Student: How does a small protein hold a surface that is greasy in some places and charged in others? The site is on an F5/8 type C domain-containing protein from Neognathae. Its strands show nonpolar side chains beside lysines, arginines and a few acids, so a binder has to cover the grease without leaving the charges poorly matched.
Target sequence: MQNNSFGLSVCGLLGCNKSLSLEEGFLSKSQITASSYWEDSNEFGQLFQWSPDKAWLQVPGLAWASNHSSNREWLEIDLGEKKRITGILKPEQSVYVLLQIFQGNSNSGDVVRNNFIPPIVARYVRIIPQTWNQRIALKLELMGCRIMQGMG
Starting binder, 82 residues: MTKEEFRKRTINILAYSEKDDGSYDPIAIAVSPFDKNGKFVGTLYSKPKIYKGDNLDEIYEELLDEFIKTEEYKKVVEKLEK

This is the structural model for those sequences.
């Protein structure tokens, strides 16, 4: 937790750029939760759950959306173990109008990346959105790698 | 700018690990501001703490209040206001 990412992880940082949700076993070993999530239904009674698991960019379909919009809402990822997180990918808008997501206007060219320098080293990360259009909605990916501390 | 205006221009990530005794060591926020087009303009960190409480909302607000008093915050606000 000290500055290990500075000295030891210079090499690790160069190789520490993998999509965490795509790691084998990651989705089964991690948990993603939220303060709330929105359930929407159409006139035919079909239920659309904007649950936290839909927040991953690689999970097709909706997104996570909060049930109510306030600055007390959050999305939390339990990574299953302490990890080194070097970046976050999100759609170009921070949180945005659900109709734009629903119409598929977001494509692979609309993703923006922020690098965490130095990396975040933690097991739990909680995202607290502070702005939105109509409703909080979030789609994201975390870039990073496992910590080699105590291994091999 | 005000704390409220700053919050609207950032994605803030509370990062922590829980020890066996239930304390959080360390706990900190990563503050990722974005410009008017939604593009990230860097990431800054609060000073990490050891937290033994049970209210993540309280420690988040404390870390943010401390961060907005830093020179790093002032430099980011200057960039965002250009």
């Amino acid at each position: 937790m000290q500055n290990n990412s500075f000295g030891l992880s210079v090499c690790g940082l160069l190789g520490c750029n993998k999509s965490l949700s795509l790691e084998e076993g990651f989705l089964s070993k991690s948990q993603i939760t939220a303060s709330s999530y929105w359930e929407d239904s159409n006139e035919f009674g079909q239920l659309f759950q904007w649950s936290p698991d839909k927040a991953w960019l690689q999970v097709p379909g909706l997104a996570w959306a909060s049930n109510h919009s306030s600055n007390r809402e959050w999305l939390e990822i339990d990574l299953g173990e302490k990890k080194r997180i070097t970046g976050i990918l999100k759609p170009e808008q921070s949180v945005y109008v659900l109709l734009q997501i629903f119409q598929g206007n977001s494509n692979s060219g609309d993703v923006v990346r922020n690098n965490f320098i130095p990396p975040i080293v933690a097991r739990y990360v909680r995202i607290i959105p502070q702005t939105w259009n109509q409703r909080i909605a979030l789609k994201l990916e975390l870039m990073g790698c496992r910590i080699m501390q105590g291994m091999g | 700018m005000t704390k409220e205006e700053f919050r609207k221009r950032t994605i803030n990530i509370l990062a922590y690990s829980e020890k066996d005794d239930g304390s959080y060591d360390p706990i900190a926020i990563a503050v990722s501001p974005f410009d008017k087009n939604g593009k990230f303009v860097g990431t800054l960190y609060s000073k990490p703490k050891i937290y033994k409480g049970d209210n993540l909302d309280e420690i988040y607000e404390e870390l943010l209040d401390e961060f907005i008093k830093t020179e790093e915050y002032k430099k980011v606000v200057e960039k965002l206001e250009k």

Tutor: Take the binder's first strand as the core. Its backbone pairs with target residues Arg123, Tyr124, Arg126 and Ile128, while its side chains reach outward. The structures are models, and each outcome is a computed change in binding, not one observed in an experiment.

Student: The first mutant combines p.Ile29Leu and p.Ser32Ile, both on the binder's second strand. Ile29 has no steady target contact, and Ser32 hydrogen-bonds to target Asn114. What happens?

Tutor: This mutant ranks better than the start and becomes the current lead. Ile32 gives up the hydrogen bond but packs against target Lys90 and Asn114, while Leu29 still touches nothing steadily. A larger nonpolar side chain at 32 may cover more surface, though the two mutations are not separated.

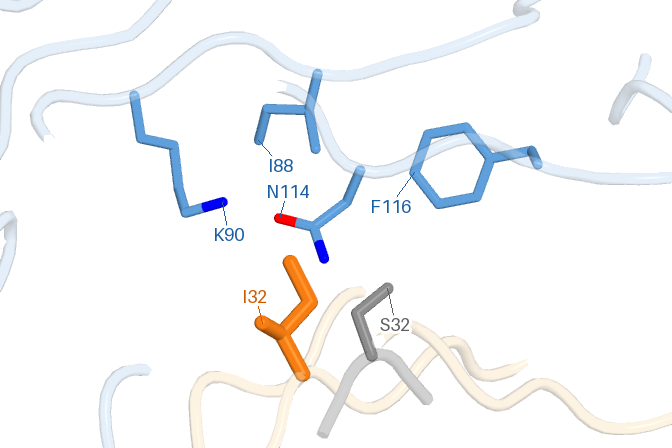
Close-up of p.Ser32Ile, old side chain gray and new one orange, with target Ile88, Lys90, Asn114 and Phe116 in blue. In every panel, a dashed line is a polar contact in that particular model; the text counts only contacts that most of the models share.

Student: Next come p.Ile11Pro, p.Leu14Lys and p.Ile32Leu together. In the current lead, Ile11 packs on target Val95, Leu14 pairs through its backbone with Arg126 and packs on Ile128, and Ile32 covers Lys90 and Asn114.

Tutor: The mutant is expected to be a far weaker binder, so the current lead stays. The model no longer places the binder reliably, which leaves no new contacts to interpret. Lys14 would bring positive charge towards target Arg126, a plausible problem, but any of the three could be responsible.

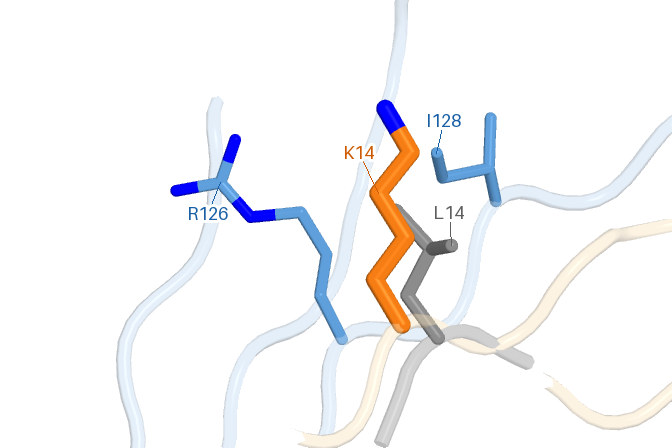
Close-up of p.Leu14Lys, with target Arg126 and Ile128.

Student: What about p.Asn12Phe with p.Phe40Tyr? Asn12, on the first strand, offers only a backbone pairing with target Ile128. Phe40, in a loop, packs on Lys90, Val112 and Asn114.

Tutor: It comes out behind in the prediction, and the current lead is unchanged. Phe12 keeps the backbone pairing and adds packing on target Gln130. Tyr40 packs on Lys90 and Glu92 and hydrogen-bonds to Ser94. These contacts look richer, so they don't explain the loss.

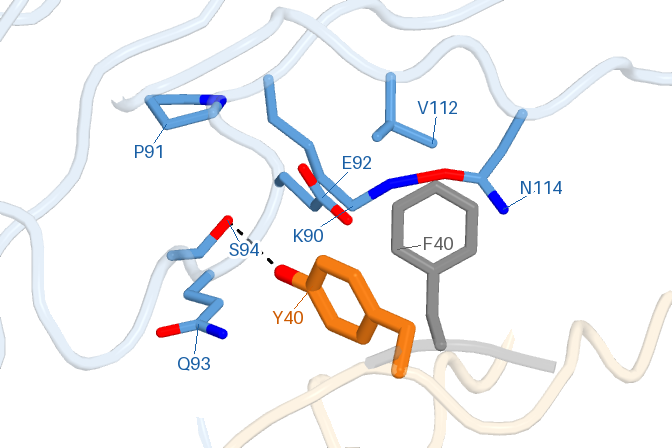
Close-up of p.Phe40Tyr, with target Lys90, Pro91, Glu92, Gln93, Ser94, Val112 and Asn114.

Student: Now p.Phe40Tyr returns with p.Ser17Asp and p.Ala30Val. Ser17 packs on target Lys82 and its side chain hydrogen-bonds to the backbone of Arg123. Ala30 packs on Phe116, and Phe40 is as before.

Tutor: This mutant is favored by the calculation and becomes the current lead, carrying all three mutations forward. Asp17 keeps the old contacts and adds a salt bridge to Lys82. Val30 still packs on Phe116, and Tyr40 packs on Lys90, Ser94 and Val112. The acid facing a lysine is a likely contributor, but the three are not tested apart.

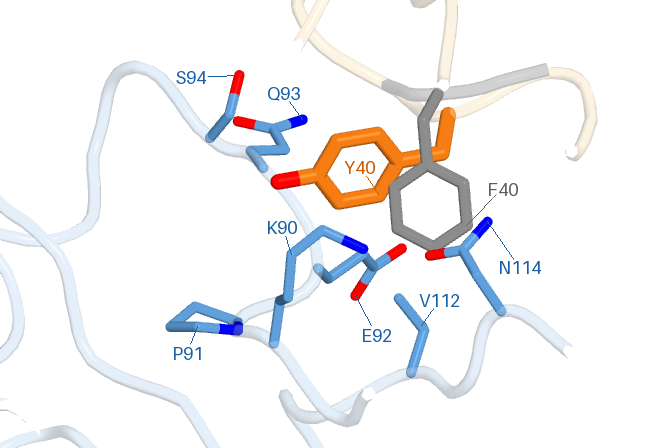
Close-up of p.Phe40Tyr beside target Lys90, Pro91, Glu92, Gln93, Ser94, Val112 and Asn114.

Student: The next mutant pairs p.Asn12Tyr with p.Tyr16Val. Asn12 still has just its backbone pairing with Ile128. Tyr16 hydrogen-bonds to target Glu76, packs on Glu76 and Tyr124, and pairs with Tyr124 through its backbone.

Tutor: The modelled interaction gets much weaker, and the current lead stays. Tyr12 adds packing on Gln130, whereas Val16 keeps Tyr124 but loses Glu76 altogether. Valine's smaller, nonaromatic side chain may fill the space poorly, though Tyr12 could share the blame.

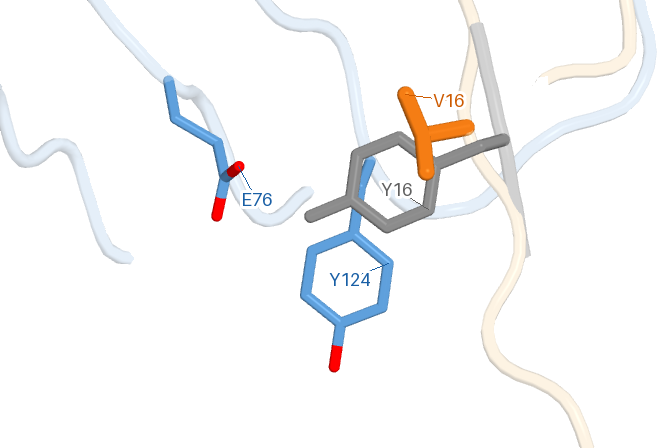
Close-up of p.Tyr16Val, with target Glu76 and Tyr124.

Student: Then p.Tyr40Val alone. Tyr40 packs on target Lys90, Ser94 and Val112.

Tutor: The prediction puts it level with the current lead, which is kept. Val40 only grazes Lys90, Glu92 and Asn114. Other contacts shift too: Phe34 now packs on Val95, for instance. Perhaps such changes make up for the smaller side chain.

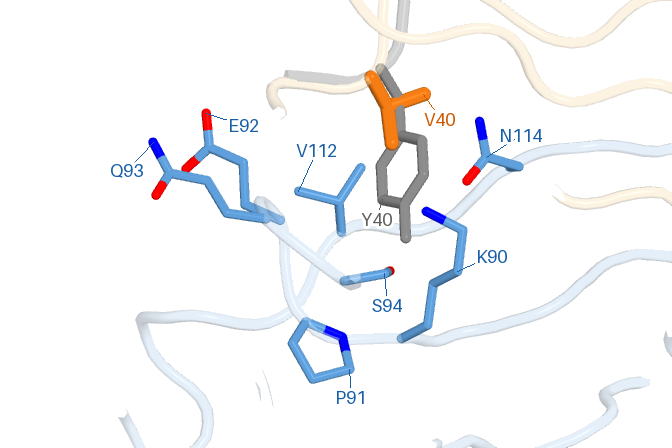
Close-up of p.Tyr40Val, with target Lys90, Pro91, Glu92, Gln93, Ser94, Val112 and Asn114.

Student: Consider p.Asn12Arg, p.Leu14Val and p.Lys39Arg. Asn12 and Leu14 pair through their backbones with target Ile128 and Arg126, and Lys39, in a loop, has no steady contact.

Tutor: The mutant ranks far worse, so nothing is carried forward. Arg12 packs on Ile128 and Gln130, Val14 keeps its pairing, and Arg39 forms a salt bridge with target Glu92. However, binder residues Arg7, Leu56 and Tyr60 lose their packing on the target. One new salt bridge may not repay that loss, but which mutation causes it is unresolved.

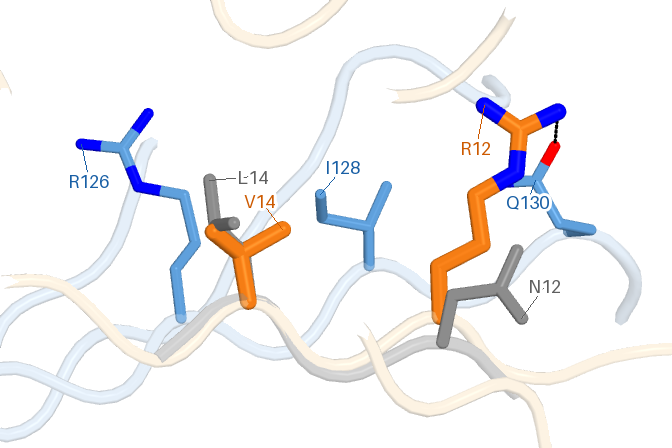
Close-up of p.Asn12Arg and p.Leu14Val, with target Arg126, Ile128 and Gln130.

Student: Suppose p.Asn12Phe is made by itself in the current lead, where Asn12 still makes only the backbone pairing with Ile128.

Tutor: It is expected to be a stronger binder and becomes the current lead. Phe12 keeps the pairing and packs on target Gln130. Elsewhere, Asn37's backbone hydrogen-bonds to Gln93, and Tyr40's side chain bonds to Ser94 and to the backbone of Pro91. The added nonpolar surface probably helps here. Phe12 fell behind earlier alongside Tyr40, before Asp17 and Val30 were present, so its value seems to depend on its surroundings.

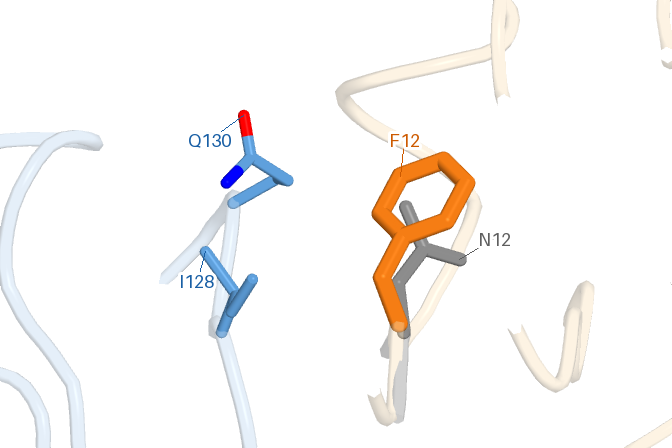
Close-up of p.Asn12Phe, with target Ile128 and Gln130.

Student: And p.Val30Leu? Val30 packs on target Phe116 from the second strand.

Tutor: The calculation disfavors it, and the current lead holds. Leu30 still packs on Phe116, but Arg7 and Phe12 lose their packing on Gln130, and Asp17 loses its packing on Lys82. Leucine's extra bulk may disturb the fit.

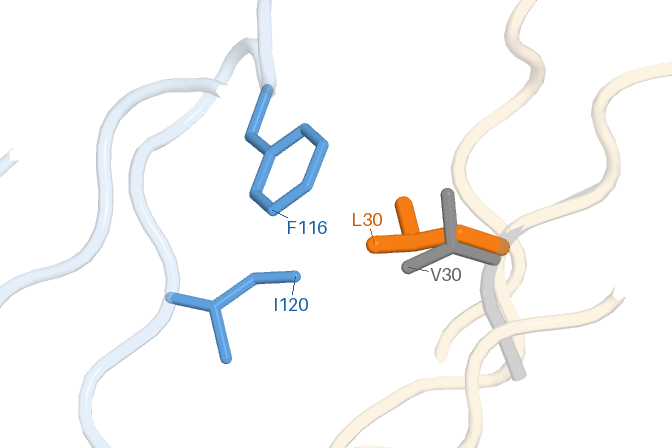
Close-up of p.Val30Leu, with target Phe116 and Ile120.

Student: The next combination is p.Arg7Lys, p.Phe12Glu and p.Leu14Ile. Arg7, on the first helix, packs on target Gln130, as does Phe12, which also pairs with Ile128. Leu14 pairs with Arg126.

Tutor: This one is predicted to bind less well, leaving the current lead in place. Lys7 and Glu12 keep those contacts, and Ile14 adds packing on Arg126. Replacing a nonpolar ring with a charged side chain at 12 could be costly, but the contacts don't settle it and the mutations are not separated.

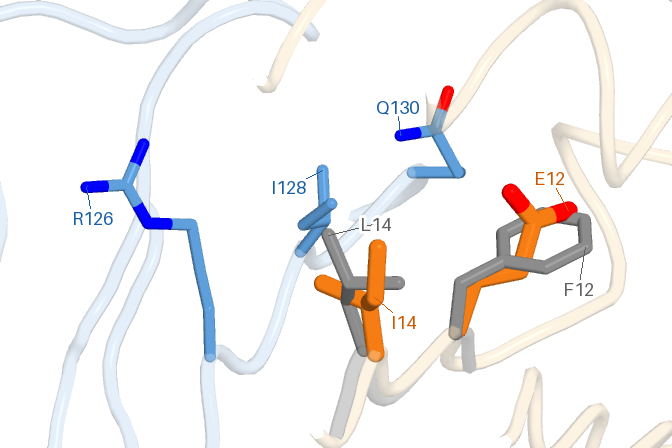
Close-up of p.Phe12Glu and p.Leu14Ile, with target Arg126, Ile128 and Gln130.

Student: What if the aromatic moves along the strand, with p.Leu14Tyr and p.Tyr16Leu? Leu14 has its backbone pairing with Arg126, while Tyr16 has the Glu76 hydrogen bond and its contacts with Tyr124.

Tutor: It falls far behind in the prediction, and the current lead remains. Tyr14 gains packing on Ile128, and Leu16 keeps Tyr124 but not Glu76. Asp17 also loses its packing on Lys82 and its hydrogen bond to the backbone of Arg123. Losing the ring at 16 may matter, though Tyr14 is an equal suspect.

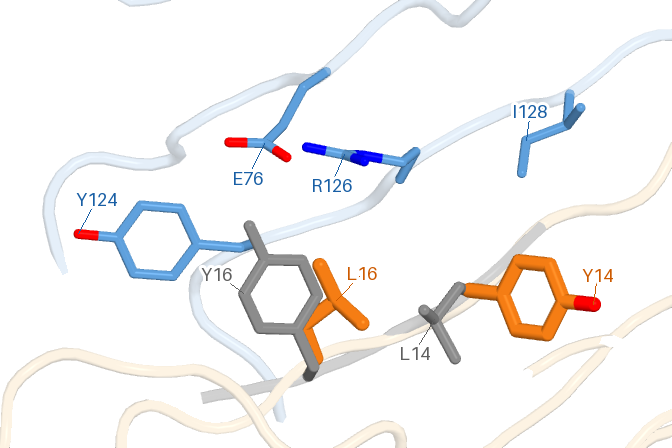
Close-up of p.Tyr16Leu and p.Leu14Tyr, with target Glu76, Tyr124, Arg126 and Ile128.

Student: Back to the loop with p.Tyr40Glu. Tyr40 now packs on target Lys90, Glu92 and Val112, and hydrogen-bonds to Ser94 and to the backbones of Pro91 and Ser94.

Tutor: The modelled interaction is essentially unchanged, so the current lead is kept. Glu40 swaps that network for a salt bridge with Lys90 and a hydrogen bond to Asn114. Opposite charges may offset the lost packing.

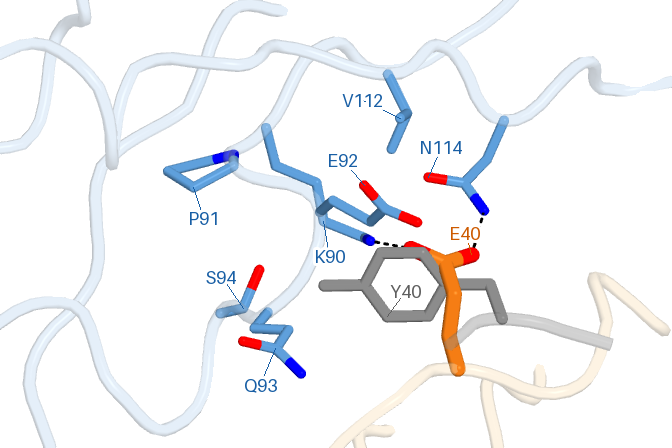
Close-up of p.Tyr40Glu, with target Lys90, Pro91, Glu92, Gln93, Ser94, Val112 and Asn114.

Student: Nearby, p.Asn37Ile changes a loop residue whose backbone hydrogen-bonds to target Gln93.

Tutor: No real difference is predicted, and the current lead stays. Ile37 barely reaches Gln93. The old bond came from the backbone, so the asparagine side chain was probably contributing little.

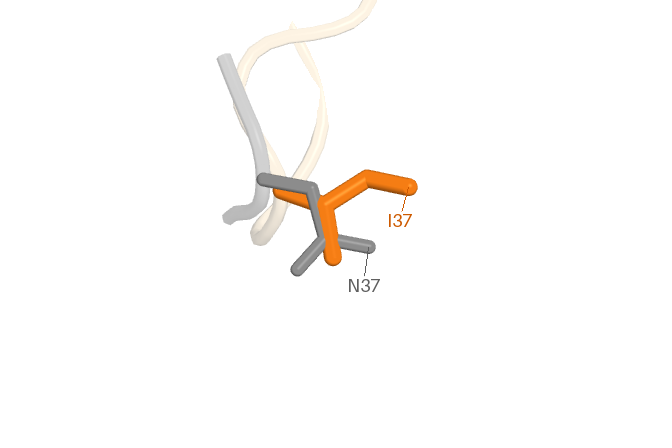
Close-up of p.Asn37Ile, where no target residue is close enough to be drawn.

Student: How about p.Tyr16Phe, which removes only the hydroxyl from the residue touching Glu76 and Tyr124?

Tutor: It comes out roughly even with the current lead, which is not replaced. Phe16 loses Glu76 but keeps its packing and backbone pairing with Tyr124. The aromatic ring seems to matter more than the hydroxyl.

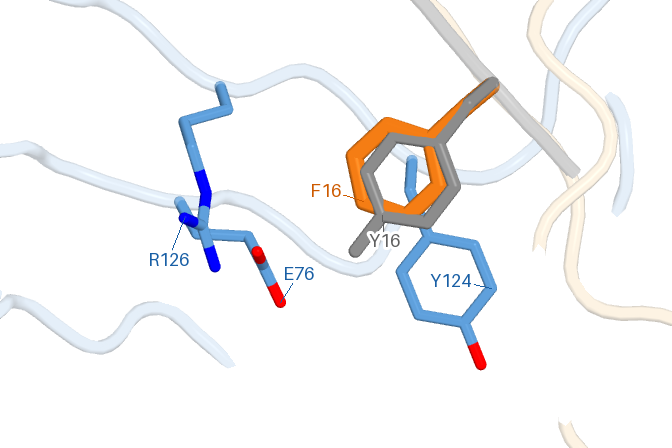
Close-up of p.Tyr16Phe, with target Glu76, Tyr124 and Arg126.

Student: Next, p.Phe12Tyr with p.Thr43Met. Phe12 pairs with Ile128 and packs on Gln130. Thr43, in a loop, hydrogen-bonds to target Asn114 and packs on Phe116.

Tutor: A much weaker binder is expected, and the current lead stands. Tyr12 repeats the contacts of Phe12, but Met43 has no steady contact and the whole binder shifts on the target. Losing threonine's polar group may contribute, though the pair leaves that unproven.

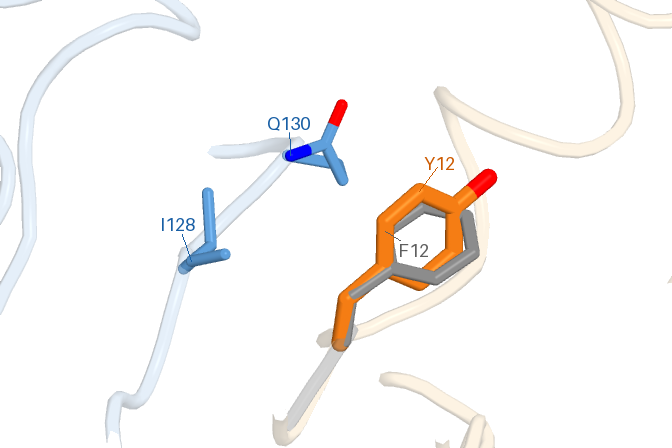
Close-up of p.Phe12Tyr, with target Ile128 and Gln130.

Student: Finally, p.Leu56Phe, on the second helix. Leu56 only brushes target Glu76 and Arg126.

Tutor: The mutant ranks worse, and the current lead is retained. Phe56 packs on Ile128, yet Thr43 loses its packing on Phe116. The bulkier ring may fit less easily, but the contacts give no clear explanation.

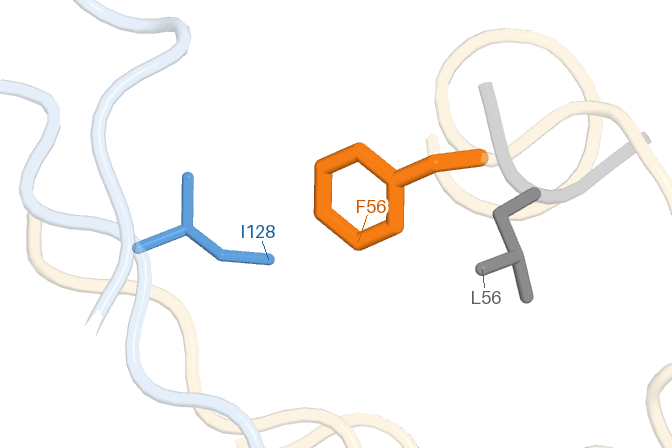
Close-up of p.Leu56Phe, with the old binder laid onto the new pose and target Ile128 shown.

Student: Which design is best overall, then?

Tutor: The one completed by p.Asn12Phe. It also carries p.Ser17Asp, p.Ile29Leu, p.Ala30Val, p.Ser32Ile and p.Phe40Tyr, and it ranks far better than the start.
Final binder: MTKEEFRKRTIFILAYDEKDDGSYDPIALVVIPFDKNGKYVGTLYSKPKIYKGDNLDEIYEELLDEFIKTEEYKKVVEKLEK

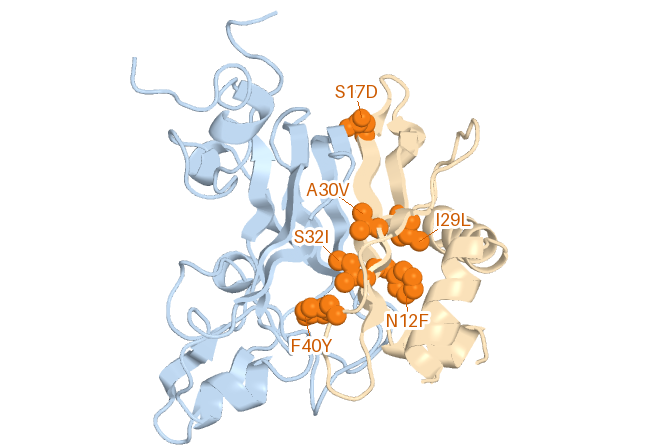
The whole final complex, target pale blue and binder pale orange, with side chains that differ from the start as orange spheres.

Student: What does this target want from a binder?

Tutor: The predictions favor a first strand that pairs with the target's backbone and carries well-chosen side chains. At 16 they favor an aromatic: phenylalanine matches tyrosine, while valine and leucine appear only in much weaker pairs. At 12, phenylalanine helps in the later background; arginine, glutamate and tyrosine appear only in losing combinations. Leucine at 14 is the safe choice, since every mutant that replaces it falls behind, always with other changes present.

Around that strand, an acid at 17 suits target Lys82, and a nonpolar residue at 32 suits the surface by Lys90 and Asn114, though both arrived in company. Valine at 30 is preferred to leucine, and leucine at 56 to phenylalanine. Threonine at 43 is worth keeping for Asn114 and Phe116, with the doubt that its only replacement came paired. Positions 37 and 40 look tolerant.

What to avoid, on these predictions, is extra bulk at 30 or 56 and, more tentatively, proline at 11 or lysine at 14. A new contact alone is a poor guide: several mutants gain one and still rank worse.